Side-chain changes in a minibinder against a Sulfuricurvum OB domain protein

The target was the transport-associated OB type 1 domain-containing protein from Sulfuricurvum.

Target sequence: MNAMVARVEDIKSDEFFSCITVRVNGTDLKLLKTEAPKWLHVGDEVECRIQEAAIAICKGAKEGSVSIENHLKGELQHFRKGIVLSEVSVDTPCGKLSSLITTDAFERMALCEGCEVTLLLKAVDIKLLPVLGDASYEKCKEKLYQVQN

Starting binder sequence: GEKAREQREKESLKDLFNRFVGKLKRFAKRSKTDKTLTPSLFKKLFKMFLLDIDDITSDPDISERALRLASRIVKKSTKLFNKAYKIVKKNNQ

In silico complex, binder last:
């Protein structure tokens, strides 16, 4: 599970849905929810999580060609090829993120260490969690740093 | 502490559920006259509600009682959704 600490920049809502914009190290990410939680305010720190299997990889900029909301440019650092699945670690402005793709896709894309890639994250796939209280926050913060390393 | 955390978890789940029930009723009622409120959009609302529940239950320190409450909410929400979905489909043809 990938985890990031972000700051809430904007909350845009209509009757049924809310789009939340958060910022991680100067990069904006969009989240889509049925509503903004009552505790959530612009300027708050939040935890964002996304499963490795929910992150797609492409080569080059595809912003005009795909509907996926979040595009993170990065550099492939290392990978682990299995028979069926490959795990890929990519350095991005939001930190090191892992993606889980089929080994067929890994090979078809000719991915290697040092490849410039774009990670694609759907707004609906990014989980939004509160930052916990003092004791719980310290425990959660340690987990986030361990995952990112 | 632990009781305060559990109470916040339960309150968040109940609040999310109650607001979702309100959205179901309003969506179904308005779908009689607003044809942009389609069955497809209604399914998306329900799927996103389930993802919003998952936001709360994904906390590694989530209490067991909050998880059981979330399970009951999902079961009840599914029944309410299915009933309202028939109305939305009928209103949309």

All structures were computed rather than measured, and every effect on binding was a judgment drawn from a prediction model's rating of the interface.

Round 1 made the mutation R8F in the binder's first helix. The starting design could not be placed reliably on the target, so the arginine had no assignable contacts. The variant ranked far better and became the working design. F8 lay against target W39, P130, Y137, C140 and K141, a largely nonpolar patch that probably suited a phenyl ring much better than a flexible, charged side chain.

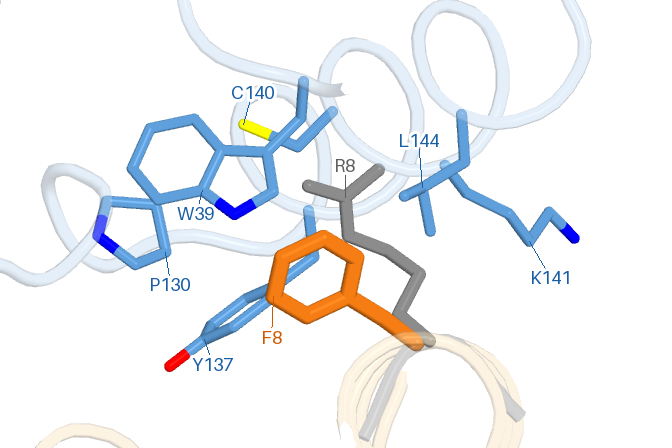
R8F with the old binder laid onto the new pose, showing the old side chain in gray, the new one in orange, and target W39, P130, Y137, C140, K141 and L144 in blue. Here and below, any dashes link polar atoms that lie close in one sampled model; some don't hold up in repeat predictions, and the text doesn't count them.

Round 2 tried K23L/R30K in the same helix. K23 had hydrogen-bonded to the backbone of target E15, F16 and T34, touched F16 and formed a salt bridge with E35, while R30 had paired with target E15. The design ranked worse and was set aside. K30 preserved its salt bridge, but L23 kept only the contact with target F16. Leucine's inability to replace the lysine's polar bonds was the likelier cause, although neither mutation was tested alone.

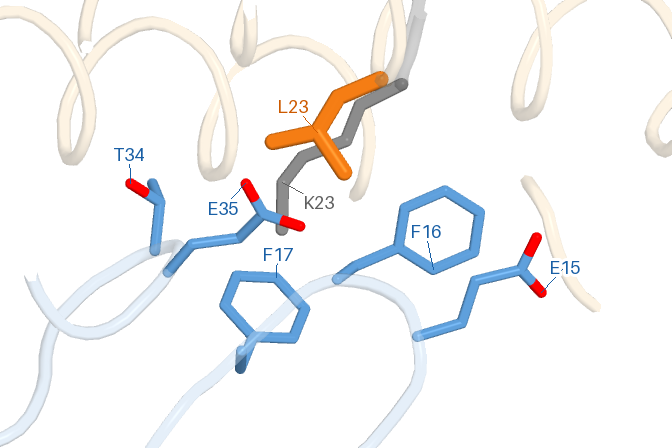
K23L beside target E15, F16, T34 and E35.

Round 3 combined R19W/K23F in the first helix. R19 had formed a salt bridge with target E35 while resting near the like-charged K38, and K23 had supplied the bonds just described. This variant ranked far lower, and no dependable binding arrangement emerged. Removing both partners of target E35 and adding bulky rings may have disrupted the site, but there were no new contacts to check this against.

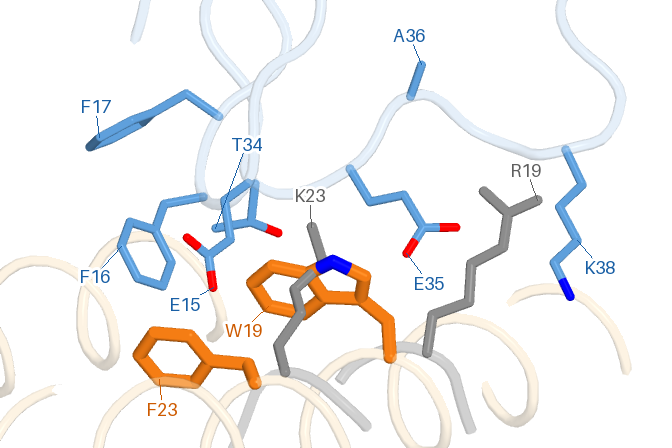
R19W/K23F with target E15, F16, T34, E35 and K38.

Round 4 introduced R19Q/F27S, changing the arginine beside target E35 and K38 and a first-helix phenylalanine that leaned on target F16. The result was inferior by the score. Q19 still touched target E35, without a salt bridge, and S27 still touched F16, while binder R26 lost its pairing with target E15. Serine probably covered the target's aromatic ring poorly, though its effect could not be separated from that of R19Q.

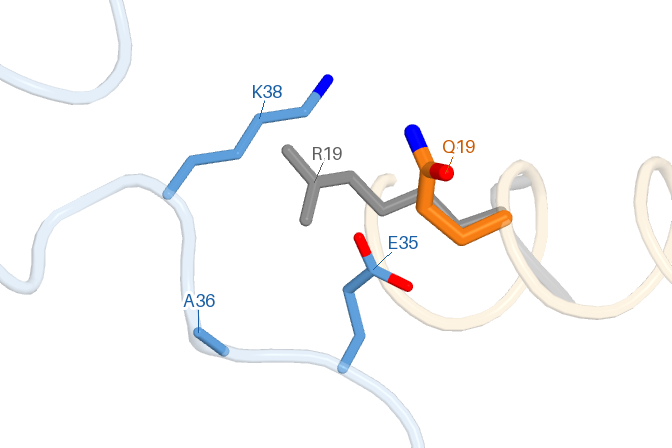
R19Q near target E35, A36 and K38.

Round 5 moved to the second helix with D55Q. The aspartate had formed a salt bridge with target K33, touched K127 and hydrogen-bonded to the backbone of L128. The variant was expected to be a far weaker binder. Glutamine retained the backbone bond and still reached target K33, but through a neutral hydrogen bond. With so much else preserved, the negative charge between two target lysines appeared to be what mattered.

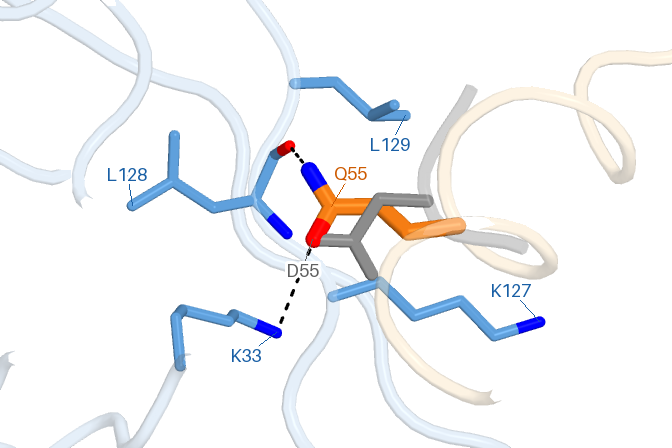
D55Q among target K33, K127, L128 and L129.

Round 6 tested F8W/R30L. F8 had occupied the patch around target W39 and Y137, and R30 had paired with target E15. The combination ranked lower than the working design. W8 reached target W39, P130 and Y137 but not C140 or K141, and L30 rested on target F16 with no salt bridge. A poorer fit of the larger ring, the lost charge pair, or both could have been responsible.

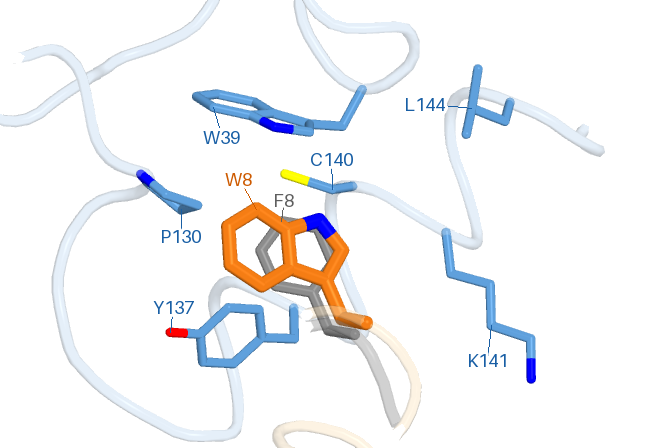
F8W with target W39, P130, Y137, C140 and K141.

Round 7 made F8L alone, replacing the ring that spanned target W39, P130, Y137, C140 and K141. It ranked far worse. Leucine only grazed target W39 and L132, and nearby binder Q7 and E11 lost their packing against target K141 and Y145. Hydrophobicity alone was apparently insufficient here, and the patch seemed to need the reach and flat face of a ring.

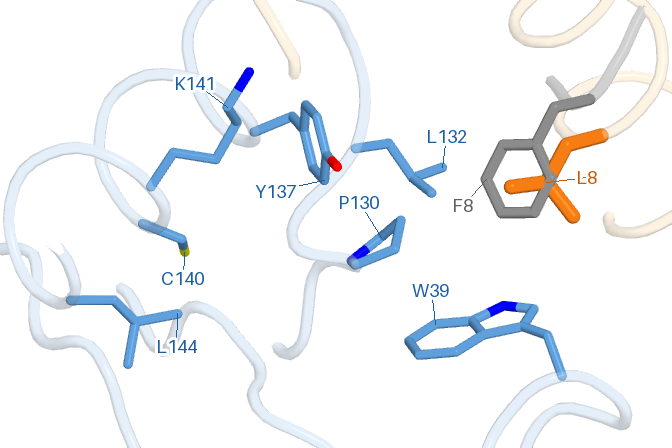
F8L with target W39, P130, L132 and Y137.

In round 8, D54Y replaced a second-helix aspartate that had formed a salt bridge with target K127. The variant was far inferior by the score, and its position on the target became uncertain. The charge pair may have been an important anchor, or the tyrosine may have been too bulky for the site.

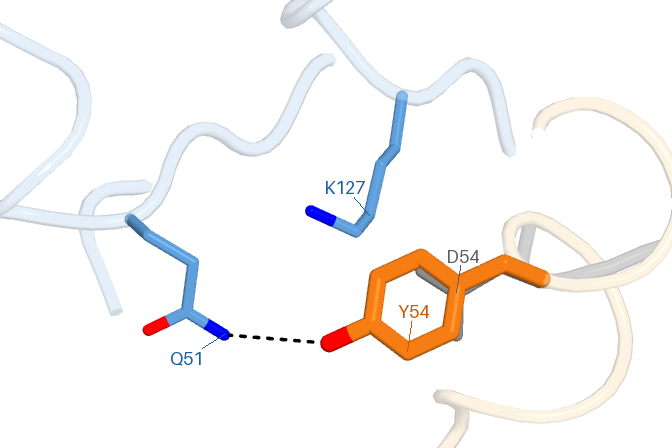
D54Y with target Q51 and K127.

Round 9 paired Q7L/F8Y. Q7 had rested against target K141, next to the patch that held F8. This design was expected to be a weaker binder, so the working design still carried only R8F. L7 touched target K141 and Y145, and Y8 kept most of the ring contacts, exchanging K141 for L144. Binder D59, however, lost its hydrogen bond to target Y137. The added hydroxyl may have disturbed that neighborhood, but Q7L could also have contributed.

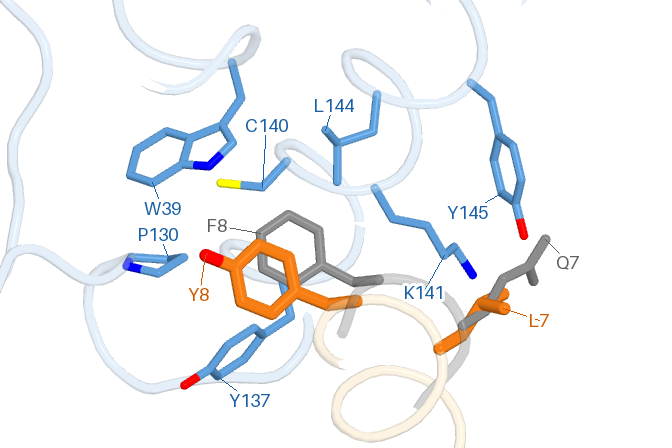
Q7L/F8Y with target W39, Y137, K141, L144 and Y145.

Round 10 tried R19S/K44F. R19 had sat between target E35 and K38, whereas K44, in the second helix, had made no lasting contact with the target. The variant ranked better, and both mutations entered the working design. S19 hydrogen-bonded to target E35, and F44 settled against target F17, L32 and V124. The new nonpolar packing and relief of repulsion from target K38 were both plausible benefits, apparently outweighing lost contacts with target D134 and K141. Neither mutation could be credited alone.

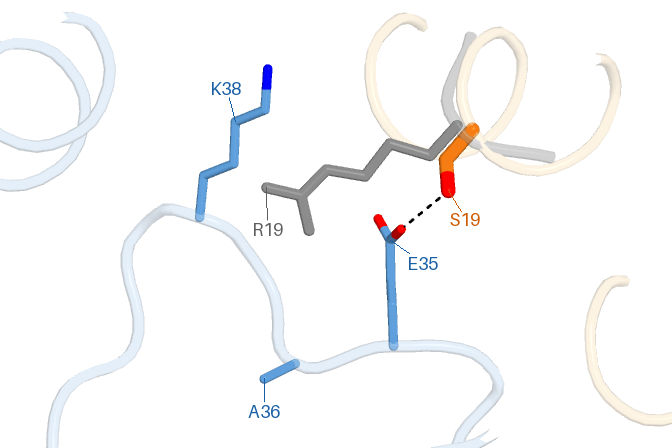
R19S near target E35, A36 and K38.

Round 11 placed P60D in the loop after the second helix, where proline had only brushed target R49. The ranking was essentially unchanged, and the mutation was not kept. D60 found no steady partner, which suggested that an acid merely near a target arginine was not enough to form a useful salt bridge.

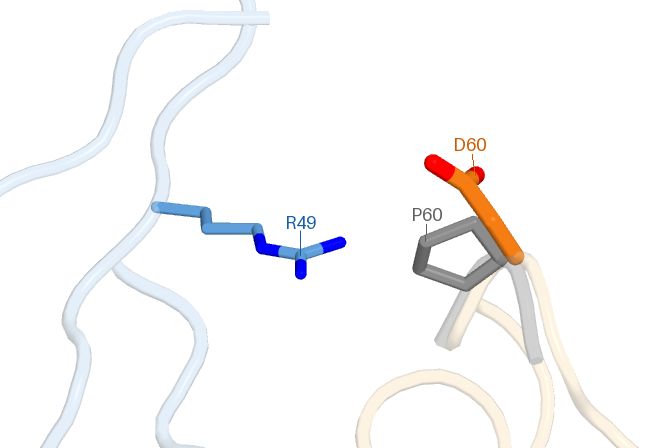
P60D with target R49.

Round 12 introduced E9H/M48V. E9, in the first helix, had lacked any persistent target contact, while M48, in the second, had lain against target F17, L32, K33 and V124. This pair ranked higher and was carried forward. H9 made only glancing contact with target Y137, and V48 sat against target F17, K33 and T34. Binder K23 gained a bond to the backbone of target E15 and contact with T34, and binder P60 reached target L132. The compact valine may have let the binder settle more closely, although a role for H9 was not excluded.

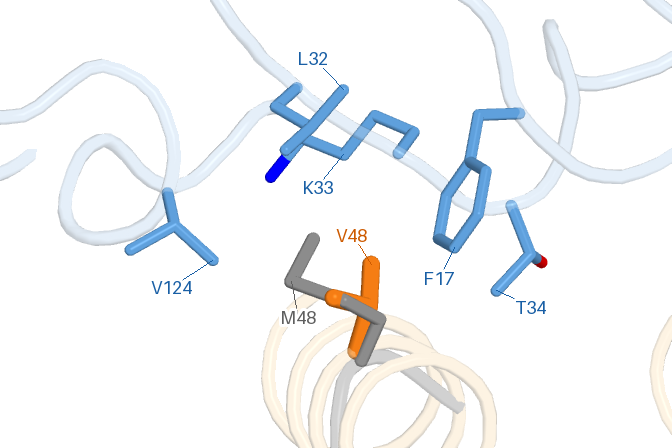
M48V among target F17, L32, K33, T34 and V124.

Round 13 made D61Y at a loop position that had scarcely reached target Y137. It ranked about level with the working design and was not adopted. The tyrosine lay against target L132, but this peripheral contact apparently added little.

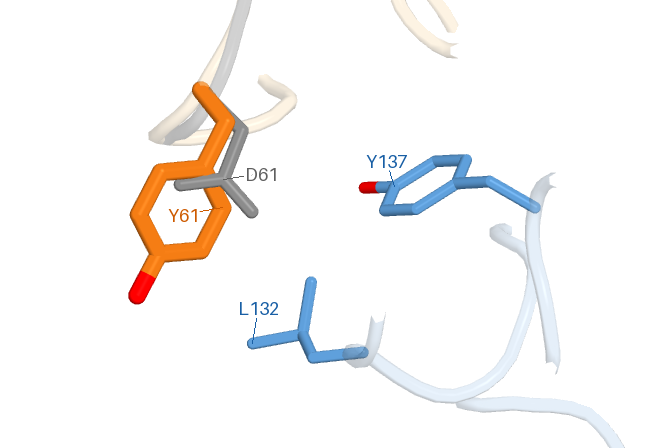
D61Y near target L132 and Y137.

Round 14 combined K47V/D61N. K47, in the second helix, had no regular partner on the target, and D61 had only skimmed target Y137. The ranking hardly moved, and the working design stayed the same. V47 remained unengaged and N61 kept the same faint contact, consistent with neither original charge doing much at the interface.

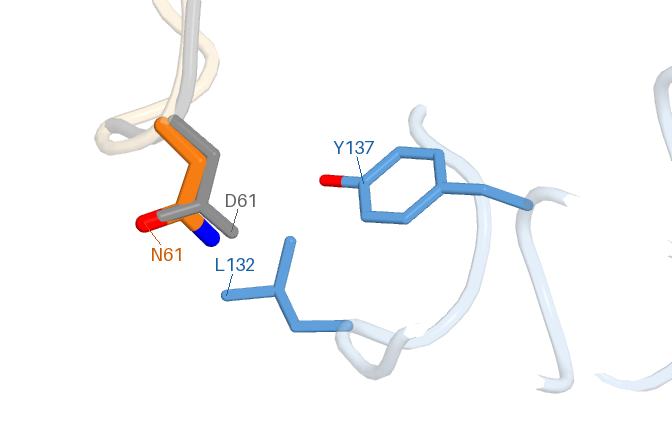
D61N near target L132 and Y137.

Round 15 tested E11A/R26K in the first helix. E11 had hydrogen-bonded to target Y145, and R26 had formed a salt bridge with target E15. Predicted binding was about the same, and neither mutation was retained. A11 nestled against target L144 and Y145, while K26 touched target E15 and F16. New packing may have offset the lost polar bonds, or those bonds may have contributed little.

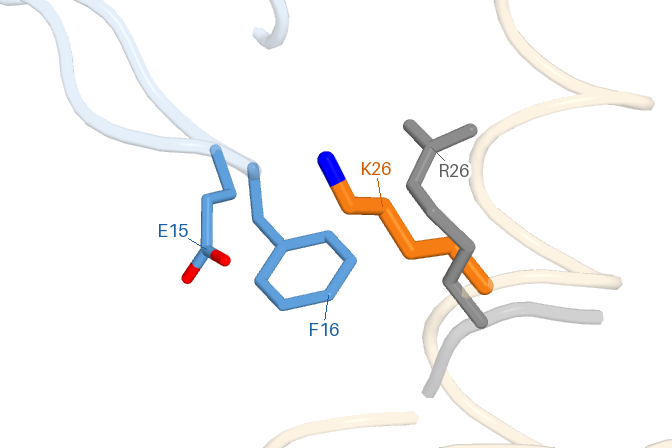
R26K beside target E15 and F16.

Round 16 made D55H/D59V. D55 had paired with target K33, touched K127 and L128, and bonded to the L128 backbone. D59, in the following loop, had touched target L129 and hydrogen-bonded to Y137. The variant ranked worse. H55 hydrogen-bonded to target K33 but lacked the salt bridge and backbone bond, and V59 kept only the L129 contact. The outcome fitted the apparent need for an acid at position 55, although the lost bond to target Y137 may also have counted.

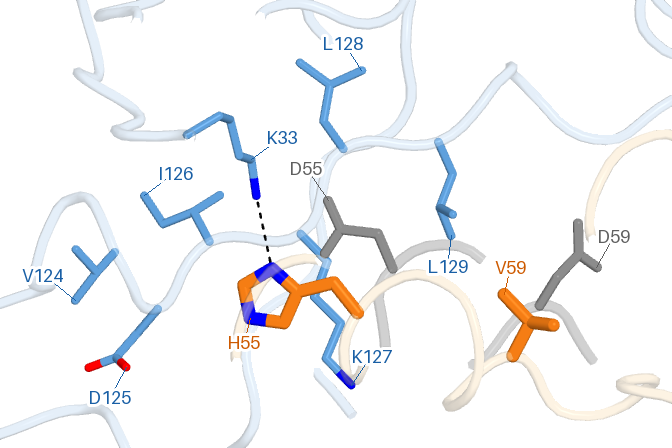
D55H/D59V with target K33, K127, L128 and L129.

The best design overall was the working design from round 12. It carried R8F/E9H/R19S/K44F/M48V, ranked far better than the start and had a confidently predicted interface.

Final binder sequence: GEKAREQFHKESLKDLFNSFVGKLKRFAKRSKTDKTLTPSLFKFLFKVFLLDIDDITSDPDISERALRLASRIVKKSTKLFNKAYKIVKKNNQ

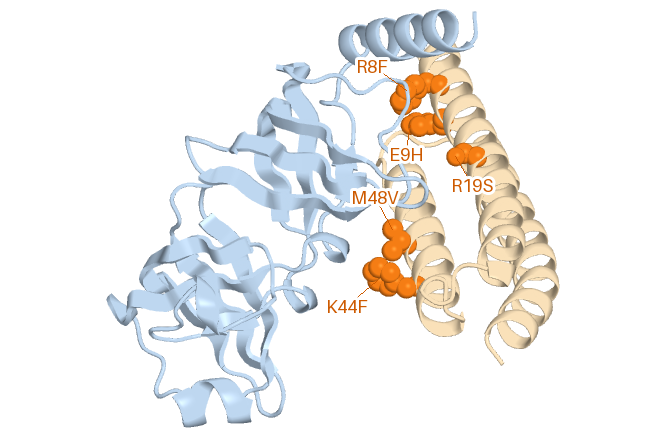
The whole final complex, with the target in pale blue, the binder in pale orange and side chains that differ from the start as orange spheres.

For this target, the predictions favored phenylalanine at binder position 8, against the patch around target W39, P130 and Y137, and aspartates at positions 54 and 55, facing target K127 and K33. These preferences had the firmest support, because single mutations at each position changed the ranking greatly.

Evidence from paired mutations was less direct. It favored lysine at binder position 23 to bond with the target backbone, and nonpolar cover for target F16 and F17 from phenylalanines at 27 and 44 and valine at 48. It was also compatible with a small polar residue at 19 beside target E35 and an aspartate at 59 bonding to target Y137. Binder positions 11, 26, 47, 60 and 61 tolerated the substitutions tried.

The predictions argued against removing either second-helix acid at 54 or 55, making position 23 hydrophobic, or placing leucine or arginine at position 8. Even tryptophan and tyrosine there, each tested alongside another mutation, ranked below the plain phenyl ring.